The target is a bacterial protein containing a DUF1795 domain. Its binding site spans a sheet of strands, a neighbouring helix and the surrounding loops.

Target sequence: MSDFYFNDGRAVLPEGWEDKTVVALSFPAGAEQASASFTITRDVLRNKEVNLATYVDTHLQTAKSFPKFKLLRHGDVVLDDKPAEQVEFTWRTPDKVTVHQLQTILINKGVALIFTATTQEGKFEDHKKDLLLLLNSIRLRQDI

Starting minibinder, the first running best: GKMSYEEKKEVLRDLMSSVRASGGRTFTMTAEQEENLDRLLRSYGLPQPSRVLLINQAVRFGLELARSSDEDLQKFVEAFVDMLDERFGKRRRR

A model of the two together, with the target as the first chain:
């Protein structure tokens, strides 16, 4: 049994149930088109022995096939005192926008957590301060 | 497992519609949506870590075009499947 938290409350999650929540935040609020977004995605690992480096390498191999993909940075970081890897890249989306994405990835007890900041190319610096404040404010639950 | 072009579009359209309807905070994928996304990845031979790339793109579109028409959504879904087919689809005319 574990607590499951959602936007407006919490529940007790029975044994064997899995949280499939995706968190999606955007700026500006209420706009027809967002200029920046921040997502949190959970990926429950089928193979619990996959390490972070292998997960990230596999992730990047797919991303490298995206149209006009360009890797800007790949390195190790710390998020909430846990080791993580960070990748930063641009690519051309199907709607013909070039996006700039910064992904921070960690594995916590067999779950990959992926924190993705996205803007249009050329706009990342405009939003970088807020996106990094959001990222660095993340605190993972201790009662896992 | 093979998926038709129409089935691929339905998987992505369904996910993007759920994101758009959520209002931009959280949404939970249904078991059917999870299974359909996994089928989509398998149709391209893509490994599990690739899921997040598809989810994030669907989320980005749903958030950035939250008030878009259904016609615009359909055009994006078609462009998205076309991109996936081009980049990860089987090479047929060799």
């Amino acid at each position: 049994m574990s607590d499951f938290y959602f936007n407006d409350g919490r529940a007790v999650l029975p044994e064997g149930w899995e949280d499939k929540t995706v968190v999606a935040l955007s700026f500006p609020a209420g706009a027809e088109q967002a200029s920046a977004s921040f997502t949190i995605t959970r990926d429950v690992l089928r193979n619990k022995e996959v390490n972070l480096a292998t997960y990230v390498d596999t992730h990047l191999q797919t991303a490298k096939s995206f149209p006009k993909f360009k890797l800007l940075r790949h390195g190790d970081v710390v998020l909430d005192d846990k080791p993580a890897e960070q990748v930063e890249f641009t690519w051309r989306t199907p709607d013909k926008v070039t996006v700039h994405q910064l992904q921070t990835i960690l594995i916590n007890k067999g779950v990959a957590l992926i924190f993705t900041a996205t803007t249009q190319e050329g706009k990342f610096e405009d939003h970088k301060k807020d996106l990094l404040l959001l990222l660095n404010s993340i605190r993972l639950r201790q009662d896992i | 497992g093979k998926m038709s072009y129409e089935e691929k579009k339905e998987v992505l359209r369904d996910l993007m519609s759920s994101v758009r309807a959520s209002g931009g905070r959280t949404f939970t994928m249904t078991a059917e949506q999870e299974e359909n996304l996994d089928r989509l990845l398998r149709s391209y031979g893509l490994p599990q870590p690739s899921r997040v790339l598809l989810i994030n793109q669907a989320v980005r579109f749903g958030l950035e075009l939250a008030r878009s028409s259904d016609e615009d959504l359909q055009k994006f879904v078609e462009a998205f499947v076309d991109m996936l087919d081009e980049r990860f689809g089987k090479r047929r005319r060799r």

Every structure and outcome here is computed rather than measured. All mutations are in the binder, and each mutant is built from and compared with the running best.

## Mutant 1

Q: Assume threonine 26 to serine, glutamate 34 to aspartate and proline 49 to glutamine are introduced. Is binding predicted to drop?

A: No, it is predicted to rise, and all three are kept. Asp34 adds a salt bridge to target Lys20, which may help. Gln49 preserves proline's contacts with the target helix, while Ser26 only brushes the target.

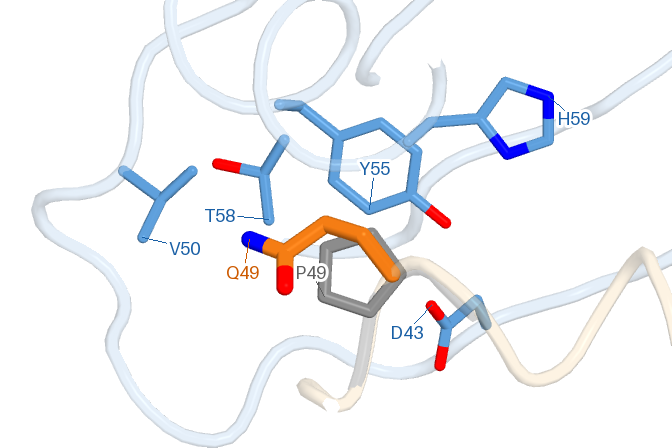
Proline 49 to glutamine near target Tyr55, Thr58 and His59, with the old side chain gray, the new orange and the target blue. These views use one predicted model apiece and draw its polar contacts as dashes; only those that persist from model to model count as bonds in the text.

## Mutant 2

Q: What consequence do arginine 25 to methionine, proline 47 to glycine and glutamate 64 to aspartate have?

A: Predicted binding becomes far weaker, so they are dropped. No reliable pose emerges to explain why. Pro47 rests against target Thr58 in the running best, and flexible glycine might loosen that loop.

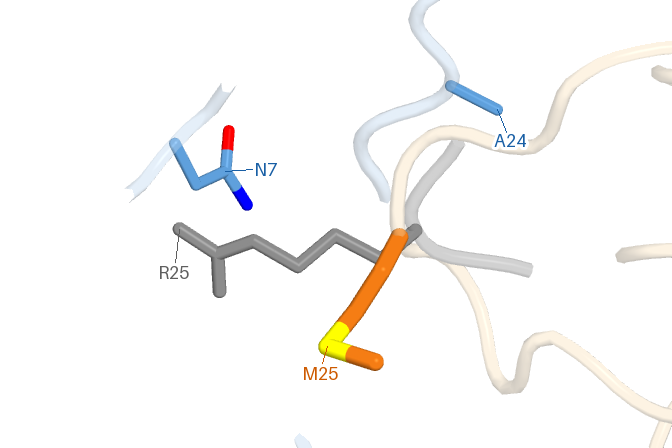
Arginine 25 to methionine near target Asn7 and Ala24.

## Mutant 3

Q: Evaluate arginine 25 to alanine, arginine 60 to valine and methionine 83 to valine: better, worse or equivalent?

A: Equivalent in prediction, and the running best stays. Ala25 retains the backbone hydrogen bond to target Ala24, which needs no particular side chain. Val60 trades a salt bridge with target Asp95 for packing against Thr118. The shorter Val83 loses target Phe66 and Trp91.

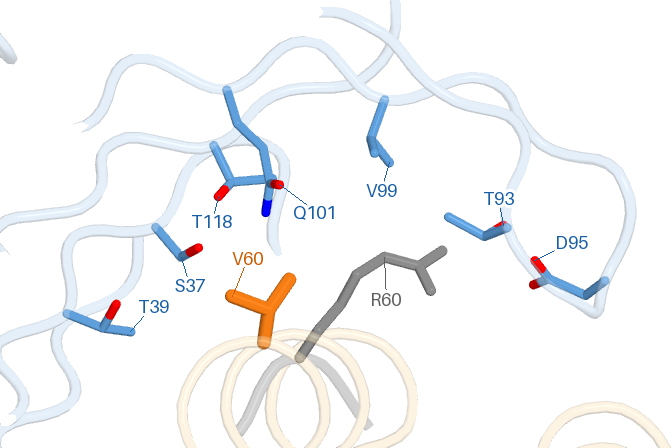
Arginine 60 to valine near target Asp95, Val99 and Thr118.

## Mutant 4

Q: Would isoleucine 55 to asparagine, arginine 67 to glutamine and arginine 87 to glutamate improve the binder?

A: Probably not; it is predicted to be worse and is set aside. Polar Asn55 gives up isoleucine's snug fit against target Val22 and Thr41, a plausible cost. Gln67 and Glu87 still meet target Glu32 and Pro67, respectively.

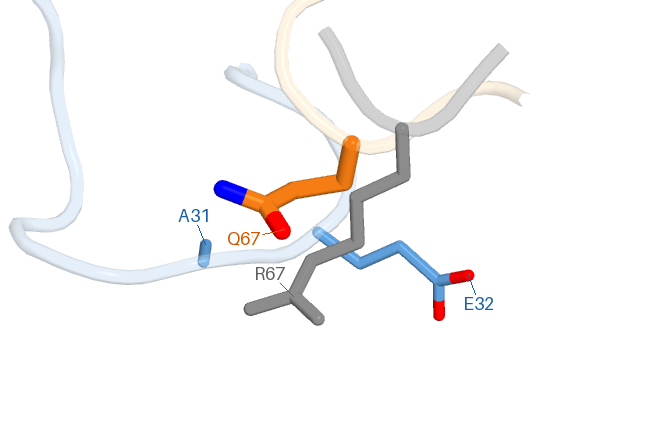
Arginine 67 to glutamine near target Ala31 and Glu32.

## Mutant 5

Q: Assume arginine 60 to valine, glutamate 64 to methionine and arginine 87 to histidine are introduced. Is binding predicted to drop?

A: No, it is predicted to rise, giving a new running best. Val60 again meets target Thr118, and His87 adds a hydrogen bond to the backbone of target Ser65. Met64 makes only glancing contact but removes a negative charge near target Glu32. Val60 also appears in the level mutant 3, so its companions may matter.

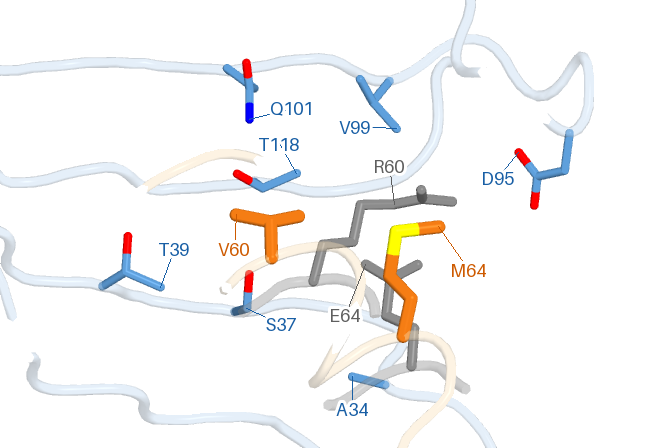
Arginine 60 to valine and glutamate 64 to methionine near target Ala34, Asp95 and Thr118.

## Mutant 6

Q: What consequence do glutamine 48 to methionine and alanine 79 to tyrosine have?

A: Modelled binding becomes much weaker, and neither is kept. The pose is too uncertain to read. Gln48 has little contact to lose, whereas Ala79 sits against target Pro94, where a bulky ring may not fit.

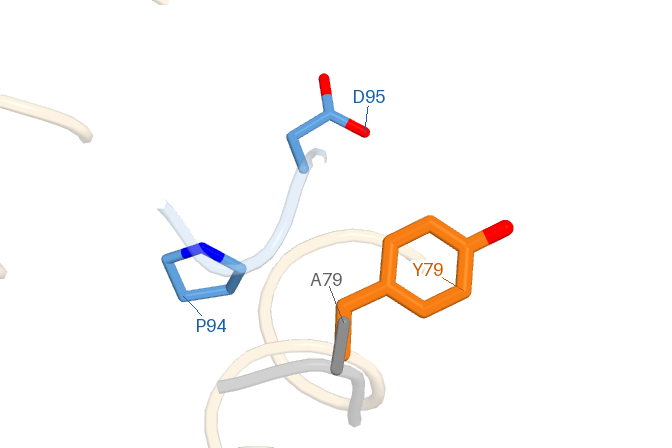
Alanine 79 to tyrosine near target Pro94 and Asp95.

## Mutant 7

Q: Evaluate valine 52 to isoleucine, glutamine 57 to valine and leucine 63 to methionine: better, worse or equivalent?

A: Far worse in prediction, so the running best stands. Ile52 loses target Thr41. Val57, short and nonpolar, loses both target Phe66 and the hydrogen bond to Gln101. Either loss could hurt, while Met63 still meets target Ala24.

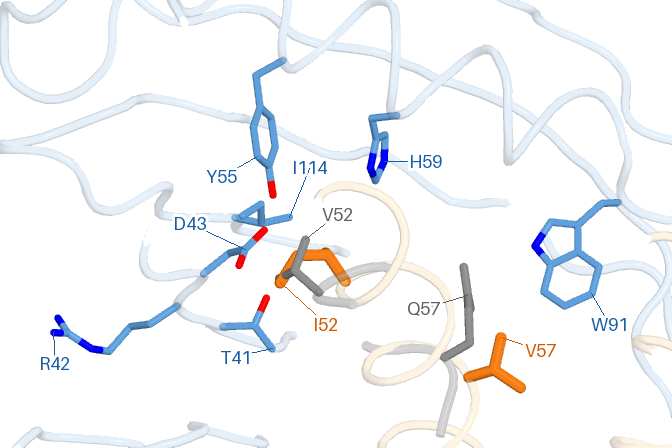
Valine 52 to isoleucine and glutamine 57 to valine near target Thr41, Trp91 and Ile114.

## Mutant 8

Q: Would serine 26 to threonine, valine 60 to serine and phenylalanine 88 to tyrosine improve the binder?

A: Probably not; it is predicted to be far worse, has no dependable pose and is discarded. Thr26 is tolerated in the starting design, so suspicion falls more on the added hydroxyls of Ser60, facing target Thr118, and Tyr88, facing the target helix.

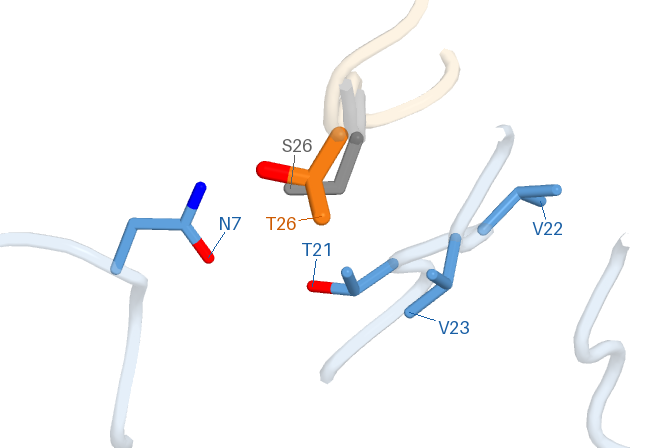
Serine 26 to threonine near target Asn7, Thr21 and Val23.

## Mutant 9

Q: Assume arginine 51 to histidine, phenylalanine 61 to tyrosine and phenylalanine 88 to tyrosine are introduced. Is binding predicted to drop?

A: Yes, it is predicted to drop sharply, and none is kept. Tyr61 hydrogen-bonds to target Asp95 but leaves Trp91, Thr93 and Pro94. Tyr88 bonds to the backbone of target Thr62 but leaves Phe66. The new bonds seem poor compensation for lost ring packing. Position 51 has no lasting contact.

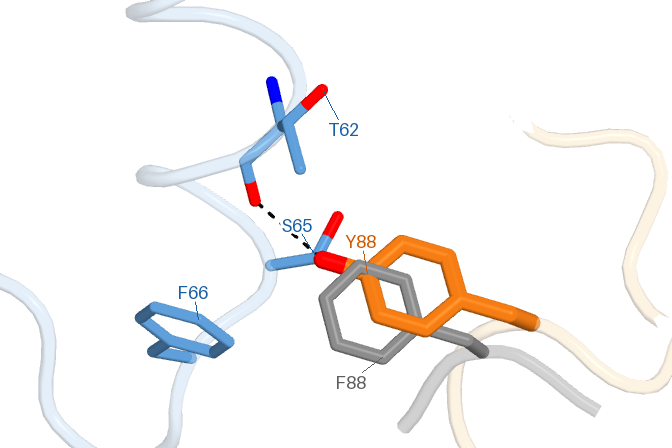
Phenylalanine 88 to tyrosine near target Thr62, Ser65 and Phe66.

## Mutant 10

Q: What consequence do phenylalanine 27 to tyrosine, leucine 65 to phenylalanine and phenylalanine 80 to serine have?

A: Predicted binding becomes weaker, so the running best remains. Tyr27 keeps its backbone bond to target Val22 but loses the packing there. Little Ser80 scarcely reaches target Pro94, and Phe65 only grazes target Asp95. Reduced hydrophobic contact is a likely cause.

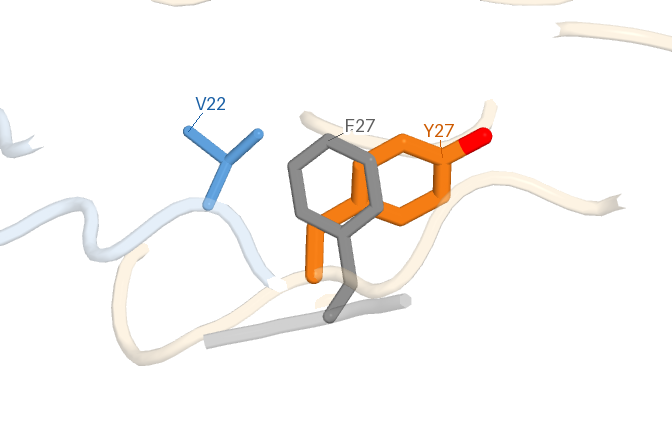
Phenylalanine 27 to tyrosine beside target Val22.

## Mutant 11

Q: Evaluate leucine 53 to glutamine and valine 59 to isoleucine: better, worse or equivalent?

A: Worse in prediction, and both are dropped. Gln53 gains hydrogen bonds to target His59 and Gln103 but loses Ala63, and Ile59 loses target Thr39. Burying an amide in leucine's place may cost more than its bonds return.

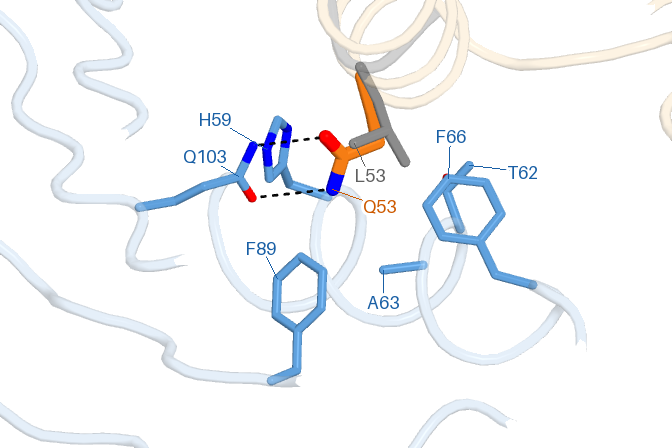
Leucine 53 to glutamine near target His59, Ala63 and Gln103.

## Mutant 12

Q: Would arginine 25 to glutamate and aspartate 34 to tryptophan improve the binder?

A: Probably, yes; it is predicted to be better and becomes the running best. Glu25 loses the backbone bond to target Ala24, and Trp34 lies against target Lys20 without the salt bridge. These contacts do not explain the gain, though elsewhere binder Gln48 picks up hydrogen bonds to target Asp43 and Val44.

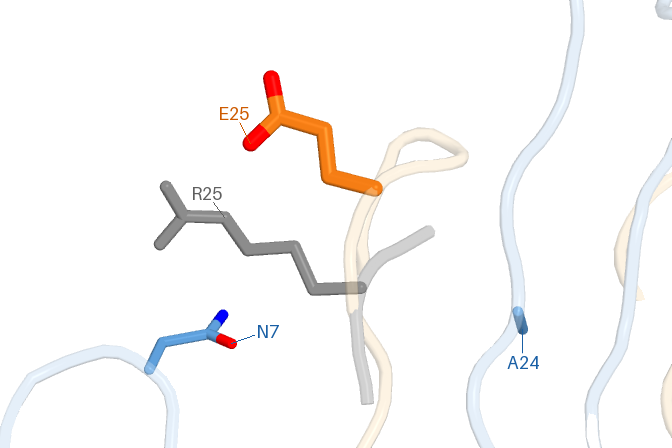
Arginine 25 to glutamate near target Asn7 and Ala24.

## Mutant 13

Q: Assume glutamine 49 to histidine and arginine 94 to leucine are introduced. Is binding predicted to drop?

A: Yes, it is predicted to drop, so neither is retained. His49 exchanges glutamine's hydrogen bond to the backbone of target Tyr55 for one to Asp43, perhaps a poorer anchor. Binder position 94 makes no regular contact either way.

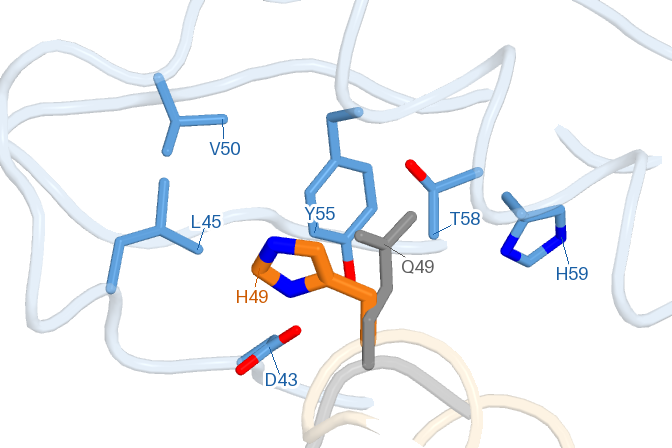
Glutamine 49 to histidine near target Asp43, Tyr55 and Thr58.

## Mutant 14

Q: What consequence do glutamate 25 to arginine, glutamine 49 to proline and valine 60 to arginine have?

A: Computed binding becomes far weaker, and these returns to starting residues are dropped. Arg25 and Arg60 form salt bridges with target Asp8 and Asp95, respectively. However, Pro49 cannot donate the hydrogen bond to target Tyr55, and Arg60 leaves Thr118. Those losses may outweigh the charge pairs.

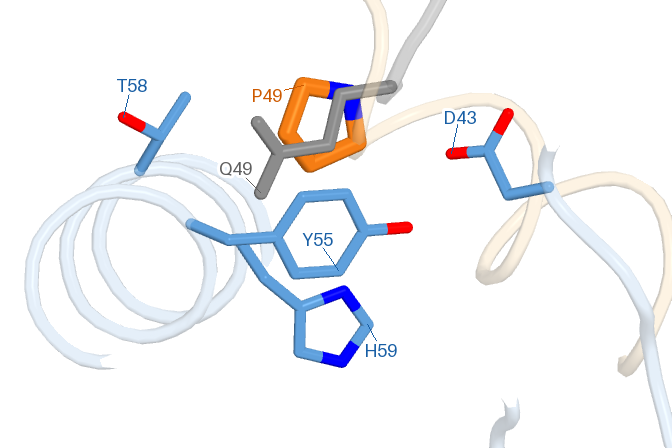
Glutamine 49 to proline near target Tyr55, Thr58 and His59.

## Mutant 15

Q: Evaluate tryptophan 34 to aspartate, glutamate 35 to alanine and glutamine 48 to arginine: better, worse or equivalent?

A: Better in prediction, and all three carry forward. Asp34 restores the salt bridge to target Lys20, and binder Met29 gains a backbone bond to that lysine. These may offset Arg48, which gives up glutamine's hydrogen bonds and lies against the like-charged target Arg46. Ala35 has no stable contact.

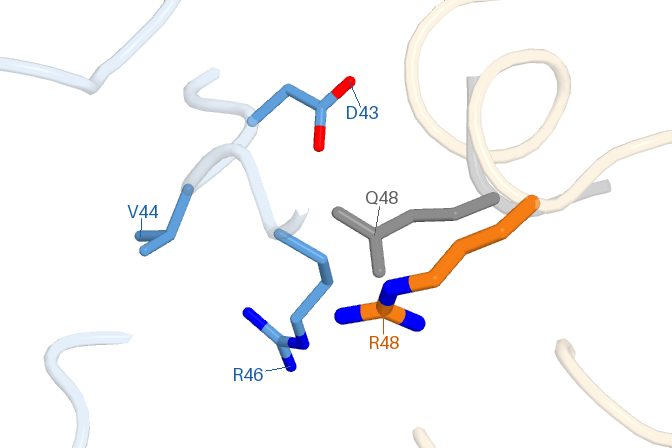
Glutamine 48 to arginine near target Asp43, Val44 and Arg46.

## Mutant 16

Q: Would arginine 51 to lysine and asparagine 56 to isoleucine improve the binder?

A: Probably, yes; predicted binding improves, and both join the running best. Ile56 replaces hydrogen bonds to target Thr39 and Thr116 with packing across Thr41, Ile114 and Thr116. Threonine's methyl group can make such a surface suit a hydrophobic partner. Position 51 remains without a steady contact, so Ile56 is the likelier contributor.

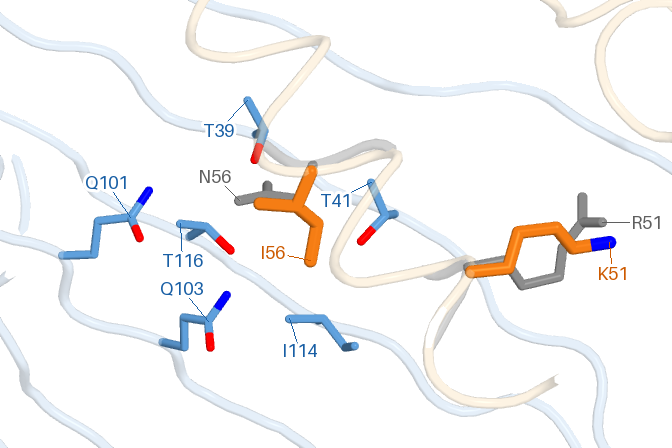
Asparagine 56 to isoleucine and arginine 51 to lysine, with target Thr41, Ile114 and Thr116.

## Mutant 17

Q: Assume glutamine 49 to leucine, isoleucine 56 to serine and arginine 67 to glutamine are introduced. Is binding predicted to drop?

A: Yes, it is predicted to drop steeply, and none is kept. Leu49 loses the hydrogen bond to target Tyr55, Ser56 hardly reaches the sheet, and Gln67 loses arginine's bonds to the backbone of target Gly30 and Ala31. Each could contribute.

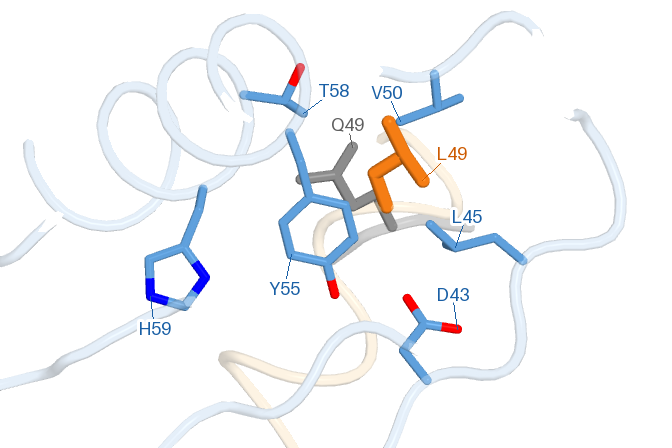
Glutamine 49 to leucine near target Val50, Tyr55 and Thr58.

## What the target wants

The overall best is mutant 16, predicted to bind far better than the start, with a confidently modelled interface.

Final sequence: GKMSYEEKKEVLRDLMSSVRASGGESFTMTAEQDANLDRLLRSYGLPRQSKVLLIIQAVVFGLMLARSSDEDLQKFVEAFVDMLDEHFGKRRRR

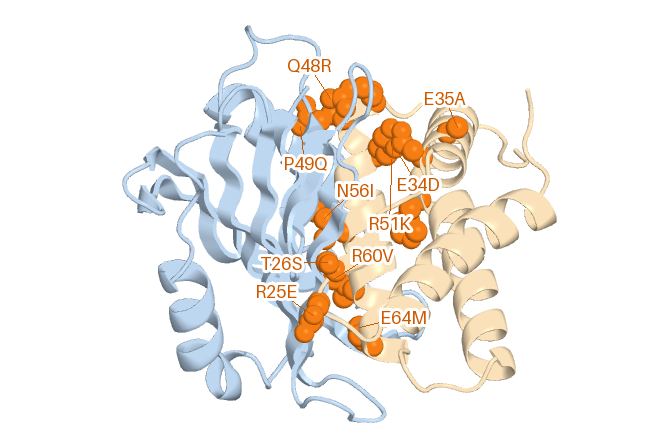
The final complex, with the target pale blue, the binder pale orange and side chains that differ from the start as orange spheres.

Because mutations come in groups, single-position preferences are inferences. The predictions favor a largely hydrophobic central helix, with binder Val52, Ile56 and Val60 on the target's sheet and Leu53 against its helix. They favor binder Phe61, Phe80, Met83 and a small Ala79 around target Pro94, and Phe88 against target Phe66.

At the edges, the models favor backbone pairing of binder residues 25, 27 and 29 with target Ala24, Val22 and Lys20. Binder Gln49, Arg67 and His87 donate hydrogen bonds to target backbone, and Gln57 bonds to target Gln101. Binder Asp34 and Arg48 pair with target Lys20 and Asp43 in the final model, though neither salt bridge appears essential.

The predictions disfavor tyrosine in place of the contacting phenylalanines, serine at binder positions 56, 60 or 80, bulk at 79, and replacing Gln49 or Arg67. A new hydrogen bond or salt bridge seldom appears to repay lost packing.